The target is large ribosomal subunit protein uL22 from Calditrichota: MMEAKARSMYVRMSPHKARRVLELVKGRTVKDALNILHFTRKNAAKPIYKTIHAAFSNLSNIDENERFDMEDVVVKNVYVDGGPIIKRFRPMSMGRAGQIRKRTSHITVIVEHIS

We start from this 94-residue minibinder: GEDVWEGAIRDDDGNRYLFRATYRDRTFRLRVEDERTGQIHELENTAPSPGVNVDATLYRMIKNFARIVYDIEIESDDPNDLEALGMRPVRALQ

The predicted pose of the binder on its target:
Amino acid sequence: MMEAKARSMYVRMSPHKARRVLELVKGRTVKDALNILHFTRKNAAKPIYKTIHAAFSNLSNIDENERFDMEDVVVKNVYVDGGPIIKRFRPMSMGRAGQIRKRTSHITVIVEHIS
Amino acid sequence: GEDVWEGAIRDDDGNRYLFRATYRDRTFRLRVEDERTGQIHELENTAPSPGVNVDATLYRMIKNFARIVYDIEIESDDPNDLEALGMRPVRALQ
Repeated sequence: MMEAKARSMYVRMSPHKARRVLELVKGRTVKDALNILHFTRKNAAKPIYKTIHAAFSNLSNIDENERFDMEDVVVKNVYVDGGPIIKRFRPMSMGRAGQIRKRTSHITVIVEHIS
Repeated sequence: GEDVWEGAIRDDDGNRYLFRATYRDRTFRLRVEDERTGQIHELENTAPSPGVNVDATLYRMIKNFARIVYDIEIESDDPNDLEALGMRPVRALQ
């Protein structure tokens, strides 16, 4: 049983929004997951797509003669941890400074080849 | 023992990506930092046996990661040559 891991940290998106997109792909094959994310019109889809794709590619890094079909690899685990909140101040009308809060996320993907 | 490599590549816009790779107990770890944004990526993979070619594995990890995540194509005539990727070994830490 072969597995590989990839992680993307400090991604600029809220963990709540990222988790909604992750529910679409948990337990699916990599082929299905990437297809779902390719057609998903949410901002969180692209970083998750790239993280899954990187994890899948990592399976073949150890032995160049071992090739895996995306249909035979599953998204074994995918989850999001909250990252730091980025605070910014922006001038607003009436002379009041407005506070802007930007959440970040750490995305972890583990893929597994089922033989 | 633990082996450590460090290096960097640049994209066409001059942004620098810092790589640090380790190999210990059959496990490869690669950490990549986008120097402009501070975004960090990590890869981890465990070999099924201890006899794998470490330099070739690290080469593939870096090349494939750069292509997939940063859209950077790394070209080298020698796929085992980590120095062609700008990677240099450092002394192992205990």

The site combines a target strand, M2 to R12, with a helix and the loop after it, K50 to E64. The binder's fourth strand pairs with the target strand through backbone hydrogen bonds, while its first helix lies against the target's helix and loop. Every structure and effect described here comes from a computed prediction of the interface, not from measurement. Each trial is compared with the parent sequence, the best design up to that point.

## Trial 1: E42D+R60L

E42D+R60L is expected to reduce affinity greatly. Binder D42 keeps its backbone hydrogen bond to target R7 but no longer reaches M9. On the binder helix, R60 hydrogen-bonds to the backbone of target N61 and I62 and forms a salt bridge with E64. Leucine can do neither and only rests against N61. Either loss could matter, and we keep the starting design.

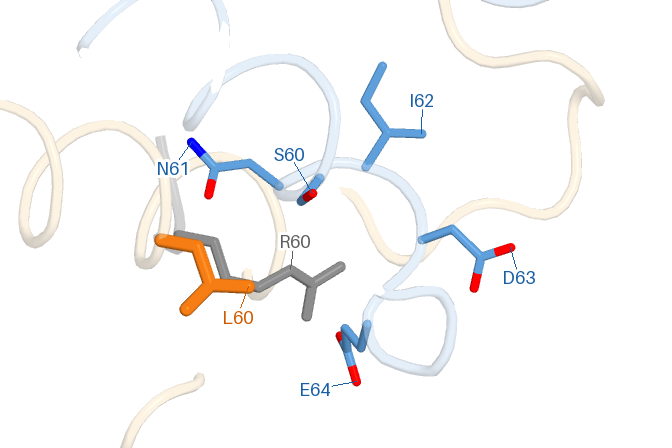
R60L beside target residues S60 to E64, with the old side chain gray, the new one orange and the target's residues blue. These views use one predicted model apiece and draw its polar contacts as dashes; some don't hold up in repeat predictions, and the text doesn't count them.

## Trial 2: N45I+T57V

With N45I+T57V, predicted affinity is much higher. On the binder's pairing strand, I45 gives up a hydrogen bond to the backbone of target N58, still touches N58 and I62, and adds M2, A4 and L59. This largely nonpolar patch probably suits isoleucine better than an amide. Binder V57 keeps the contact with target I62 while trading a hydroxyl for a methyl. We cannot divide the credit, and both substitutions enter the parent sequence.

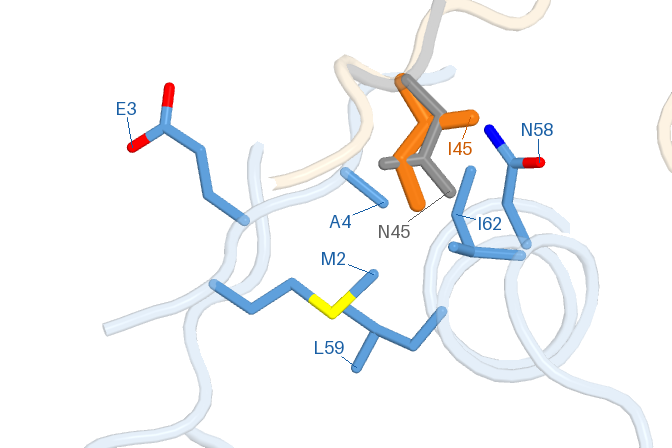
N45I among target M2, A4, N58, L59 and I62.

## Trial 3: I45L+M61K

I45L+M61K makes the modelled interface deteriorate sharply. Binder L45 loses target M2 and L59, which suggests that the branching of the side chain matters here. Binder K61 gains a hydrogen bond to target N58, but may pay for bringing a charge into the interface. Neither is kept.

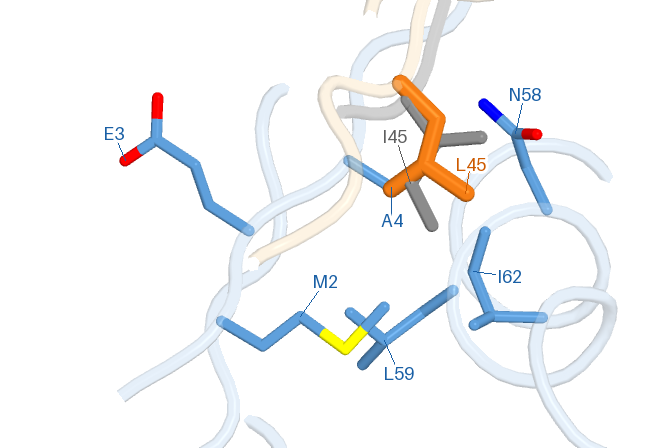
I45L with target M2, A4, N58, L59 and I62.

## Trial 4: G38V+V57L

Predicted binding is greatly reduced by G38V+V57L. Binder position 38 only grazes target Y10 either way. The longer L57 contacts target N61 instead of I62, and binder F28 loses I62 too, so the extra bulk may shift the helix. The parent sequence stays.

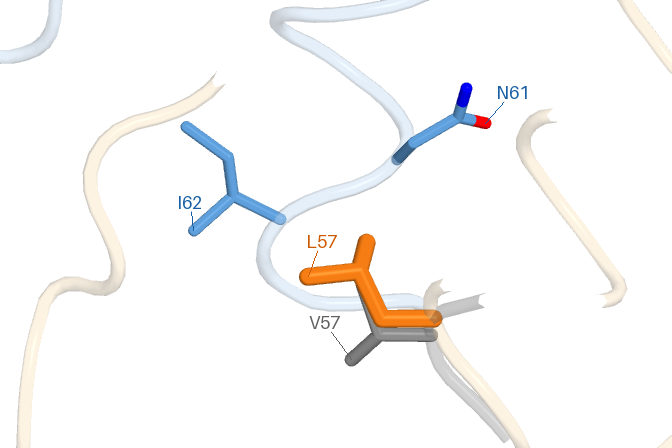
V57L next to target N61 and I62.

## Trial 5: E42A+I68S

For E42A+I68S, predicted affinity is lower. Binder A42 retains the backbone bond to target R7 but, like aspartate, loses M9. Binder S68 still meets target H53, though serine offers less nonpolar surface. Both may thin the packing, and we drop them.

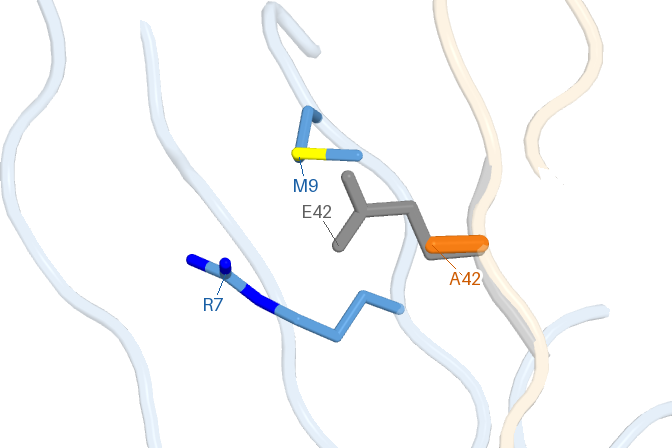
E42A beside target R7 and M9.

## Trial 6: T27R+I45F+V57T+L58Y

T27R+I45F+V57T+L58Y is expected to reduce affinity. Binder F45 picks up target N61 but loses M2 and L59, perhaps because a rigid ring fits the patch poorly. Binder T57 loses target I62 and only brushes N61. Binder positions 27 and 58 have no consistent target contact before or after. None is carried forward.

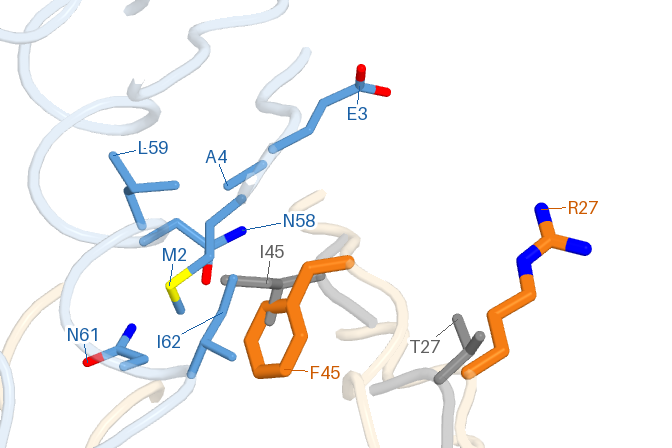
I45F and T27R, with target M2, A4, N58, L59, N61 and I62.

## Trial 7: I45W+V69D

With I45W+V69D, predicted affinity is far lower. The binder cannot be placed reliably, so there are no new contacts to read. Tryptophan may be too large for the patch around target A4 and L59, and aspartate may be costly to bury against the target helix. We discard both.

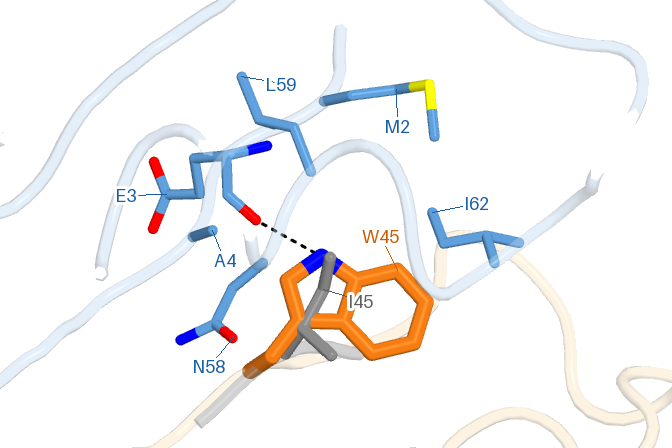
I45W with target M2, A4, N58, L59 and I62.

## Trial 8: E42K+E44K

E42K+E44K reduces predicted binding. Both binder lysines preserve the strand pairing, K42 still touches target M9, and K44 adds packing against K5, so lost contacts are not the explanation. Repulsion is plausible, since two acidic side chains become basic opposite target K5 and R7. The glutamates stay.

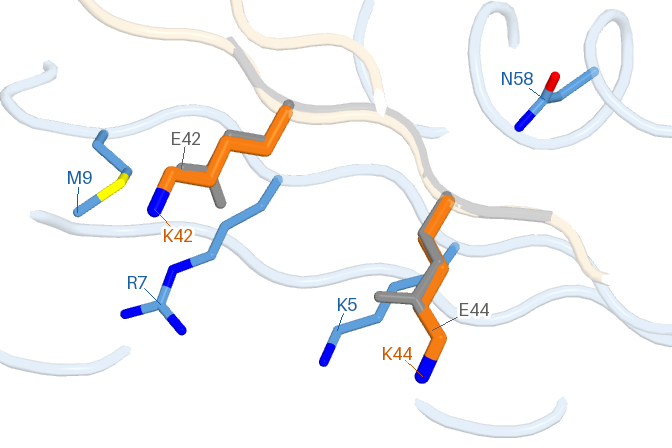
E42K and E44K with target K5, R7, M9 and N58.

## Trial 9: D12E+L18P

D12E+L18P is expected to enhance affinity. Binder position 12 sits in a loop and 18 in the second strand, and neither makes lasting contact with the target. Binder Q39 now meets target V11, possibly through a small adjustment of the fold, but the contacts explain little. Both substitutions join the parent sequence.

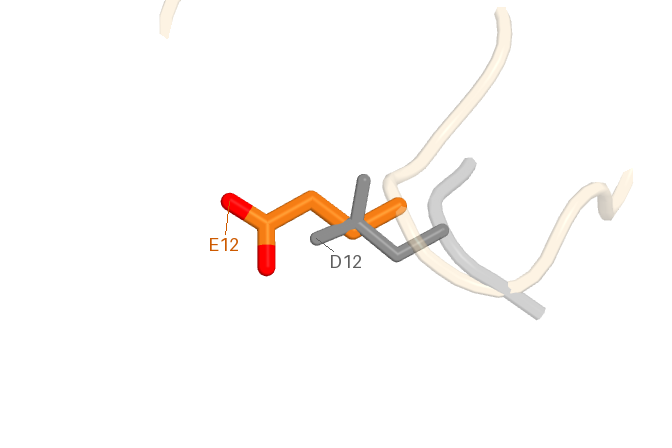
D12E, with no target residue close enough to draw.

## Trial 10: H41Y+V57Y

The modelled interface deteriorates severely with H41Y+V57Y. On the pairing strand, binder Y41 trades a hydrogen bond to target S8 for packing against S8 and K50. Binder Y57 only skims target N61 and I62, while binder F28 loses I62 and binder L43 loses target A54. The large rings may push the surfaces out of fit, and neither is retained.

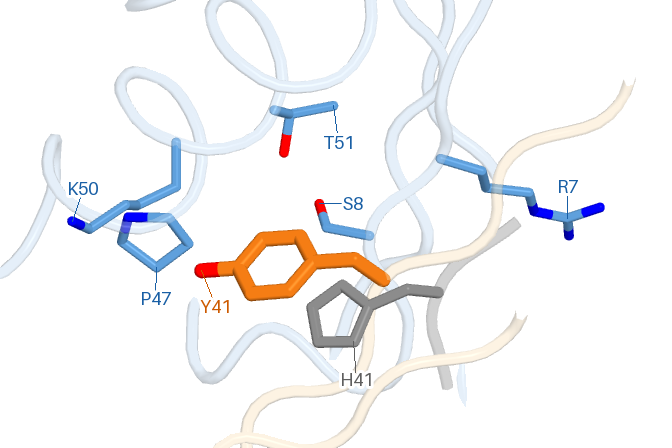
H41Y near target R7, S8, P47, K50 and T51.

## Trial 11: E42K+V57E

For E42K+V57E, predicted binding is greatly reduced. No dependable arrangement of the complex emerges, so we reason from the old contacts. Binder K42 would face the like charge of target R7, and binder E57 would put a carboxylate against nonpolar target I62. We keep the parent sequence.

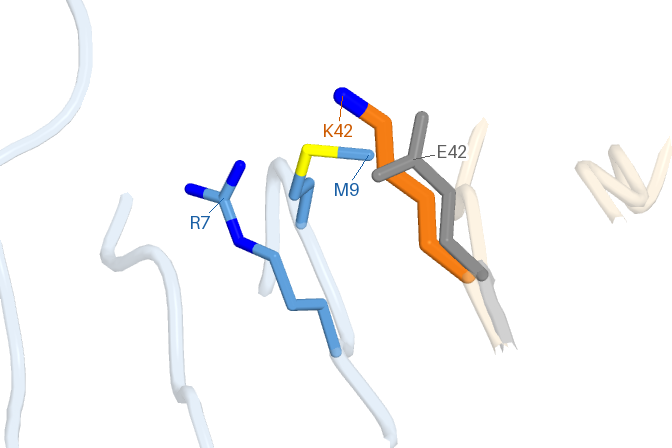
E42K, laid onto the earlier design's pose, beside target R7 and M9.

## Trial 12: V69F+Q94N

V69F+Q94N leaves predicted binding essentially unchanged. On the binder helix, F69 keeps its backbone hydrogen bond to target K50 and adds packing against K50 and A54. The binder's last residue, 94, makes no regular contact either way. The added contacts bring no evident net gain, and the pair is not adopted.

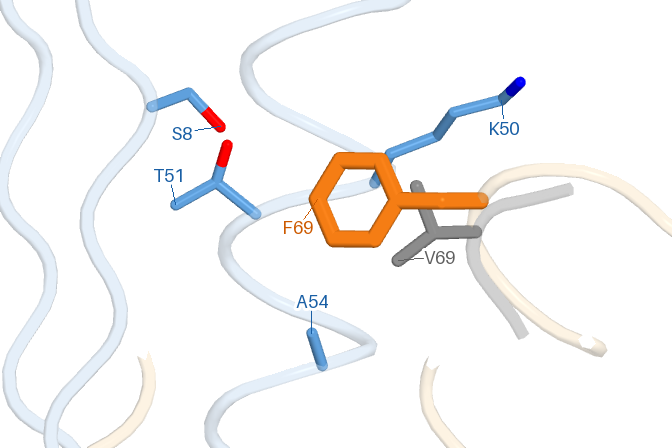
V69F near target S8, K50, T51 and A54.

## Trial 13: L43F+I45V

With L43F+I45V, predicted affinity is about the same. Binder F43 holds target A6 and A54 but loses N58. Binder V45 loses target M2 yet keeps A4, N58, L59 and I62. Valine branches at the beta carbon, as isoleucine does, which may preserve the fit, and binder P48 now covers target M2. The parent sequence stands.

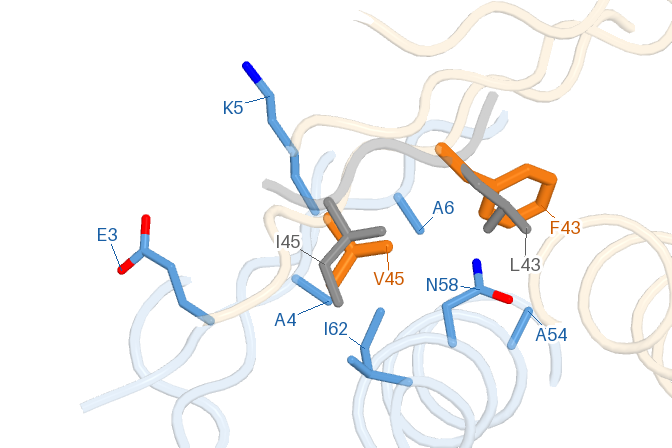
I45V and L43F with target A4, A6, A54, N58 and I62.

## Trial 14: D3E+F65L+V69F+D71G

With D3E+F65L+V69F+D71G, the modelled interface improves. Binder F69 loses the backbone bond to target K50 but lies against K50, T51 and A54, and binder I68 also reaches K50. Binder H41 loses its hydrogen bond to target S8. The other three substituted positions have no persistent target contact. Since V69F brings no gain in trial 12, context seems to matter: perhaps the smaller L65, one turn away on the binder helix, makes room for the ring. All four enter the parent sequence.

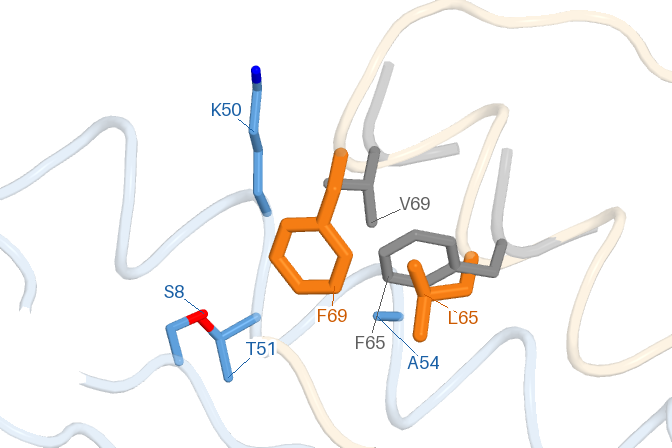
V69F and F65L with target S8, K50, T51 and A54.

## Trial 15: D25G+L93R

Predicted binding is effectively unchanged by D25G+L93R. Both positions lie in binder loops that do not consistently engage the target, which probably explains the tolerance. Neither is kept.

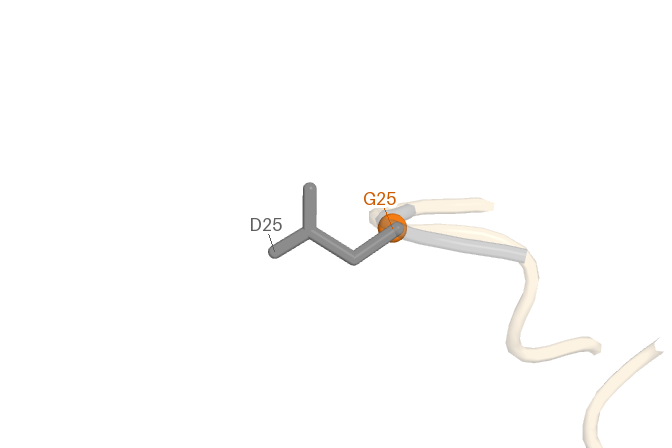
D25G, with no target residue near enough to show.

## Trial 16: L43V+V57Y+N64D+I68W

L43V+V57Y+N64D+I68W is expected to reduce affinity sharply. New hydrogen bonds appear, from binder Y57 to target N58 and from binder D64 and W68 to target S57. However, binder V43 and W68 both lose target A54, W68 loses K50, and binder E44 loses its backbone bond to target N58. The new bonds apparently fail to offset these losses, and we drop all four.

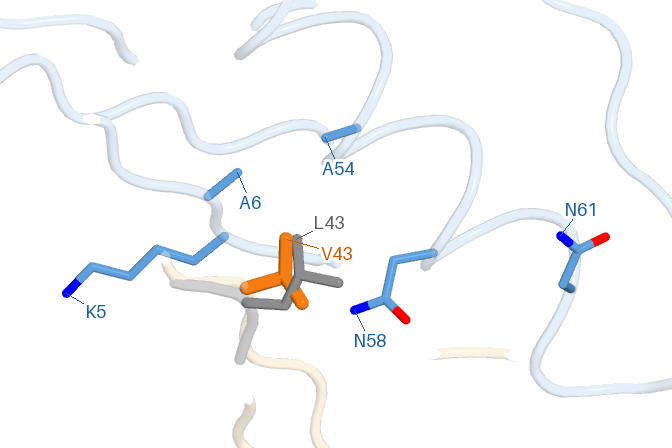
L43V among target K5, A6, A54, N58 and N61.

## Trial 17: F19M+Y59L

F19M+Y59L leaves predicted affinity about level. Neither position, on the binder's second strand and first helix respectively, has a stable target contact before or after. The parent sequence is retained.

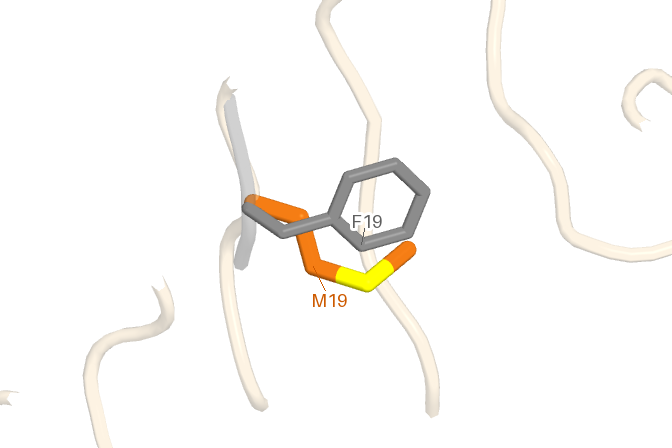
F19M, with no target residue lying close enough to appear.

## The final design

The best design comes from trial 14 and carries D3E+D12E+L18P+N45I+T57V+F65L+V69F+D71G. Its interface is confidently modelled, and its predicted affinity is far higher than at the start.

Its sequence is: GEEVWEGAIRDEDGNRYPFRATYRDRTFRLRVEDERTGQIHELEITAPSPGVNVDAVLYRMIKNLARIFYGIEIESDDPNDLEALGMRPVRALQ

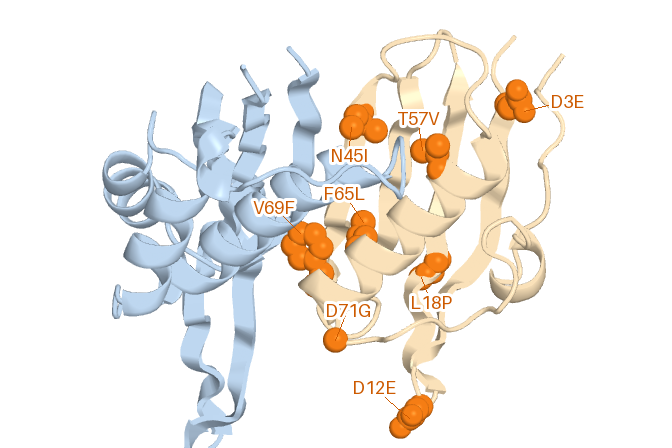
The final complex, with the target pale blue, the binder pale orange and side chains that differ from the start as orange spheres.

So what does this target want? The predictions favor a binder strand whose positions 40, 42 and 44 pair with the backbone of target M9, R7 and K5. They prefer glutamates at 42 and 44, opposite those basic residues; variants with lysine there, or a shorter side chain at 42, all fare worse.

They also favor compact, beta-branched nonpolar side chains around target I62: isoleucine, or possibly valine, at binder 45 and valine at 57. Target A54 is best covered by hydrophobic residues, here binder L43, I68 and F69, the last in company with L65. Polar contacts complete the site, with binder R60 engaging target N61, I62 and E64, and binder N64 bonding to target N61.

The predictions argue against leucine or aromatic rings at binder 45, and against bulk or charge at 57, although each was tried only alongside other substitutions. Here, added hydrogen bonds appear to be a poor trade for close nonpolar fit.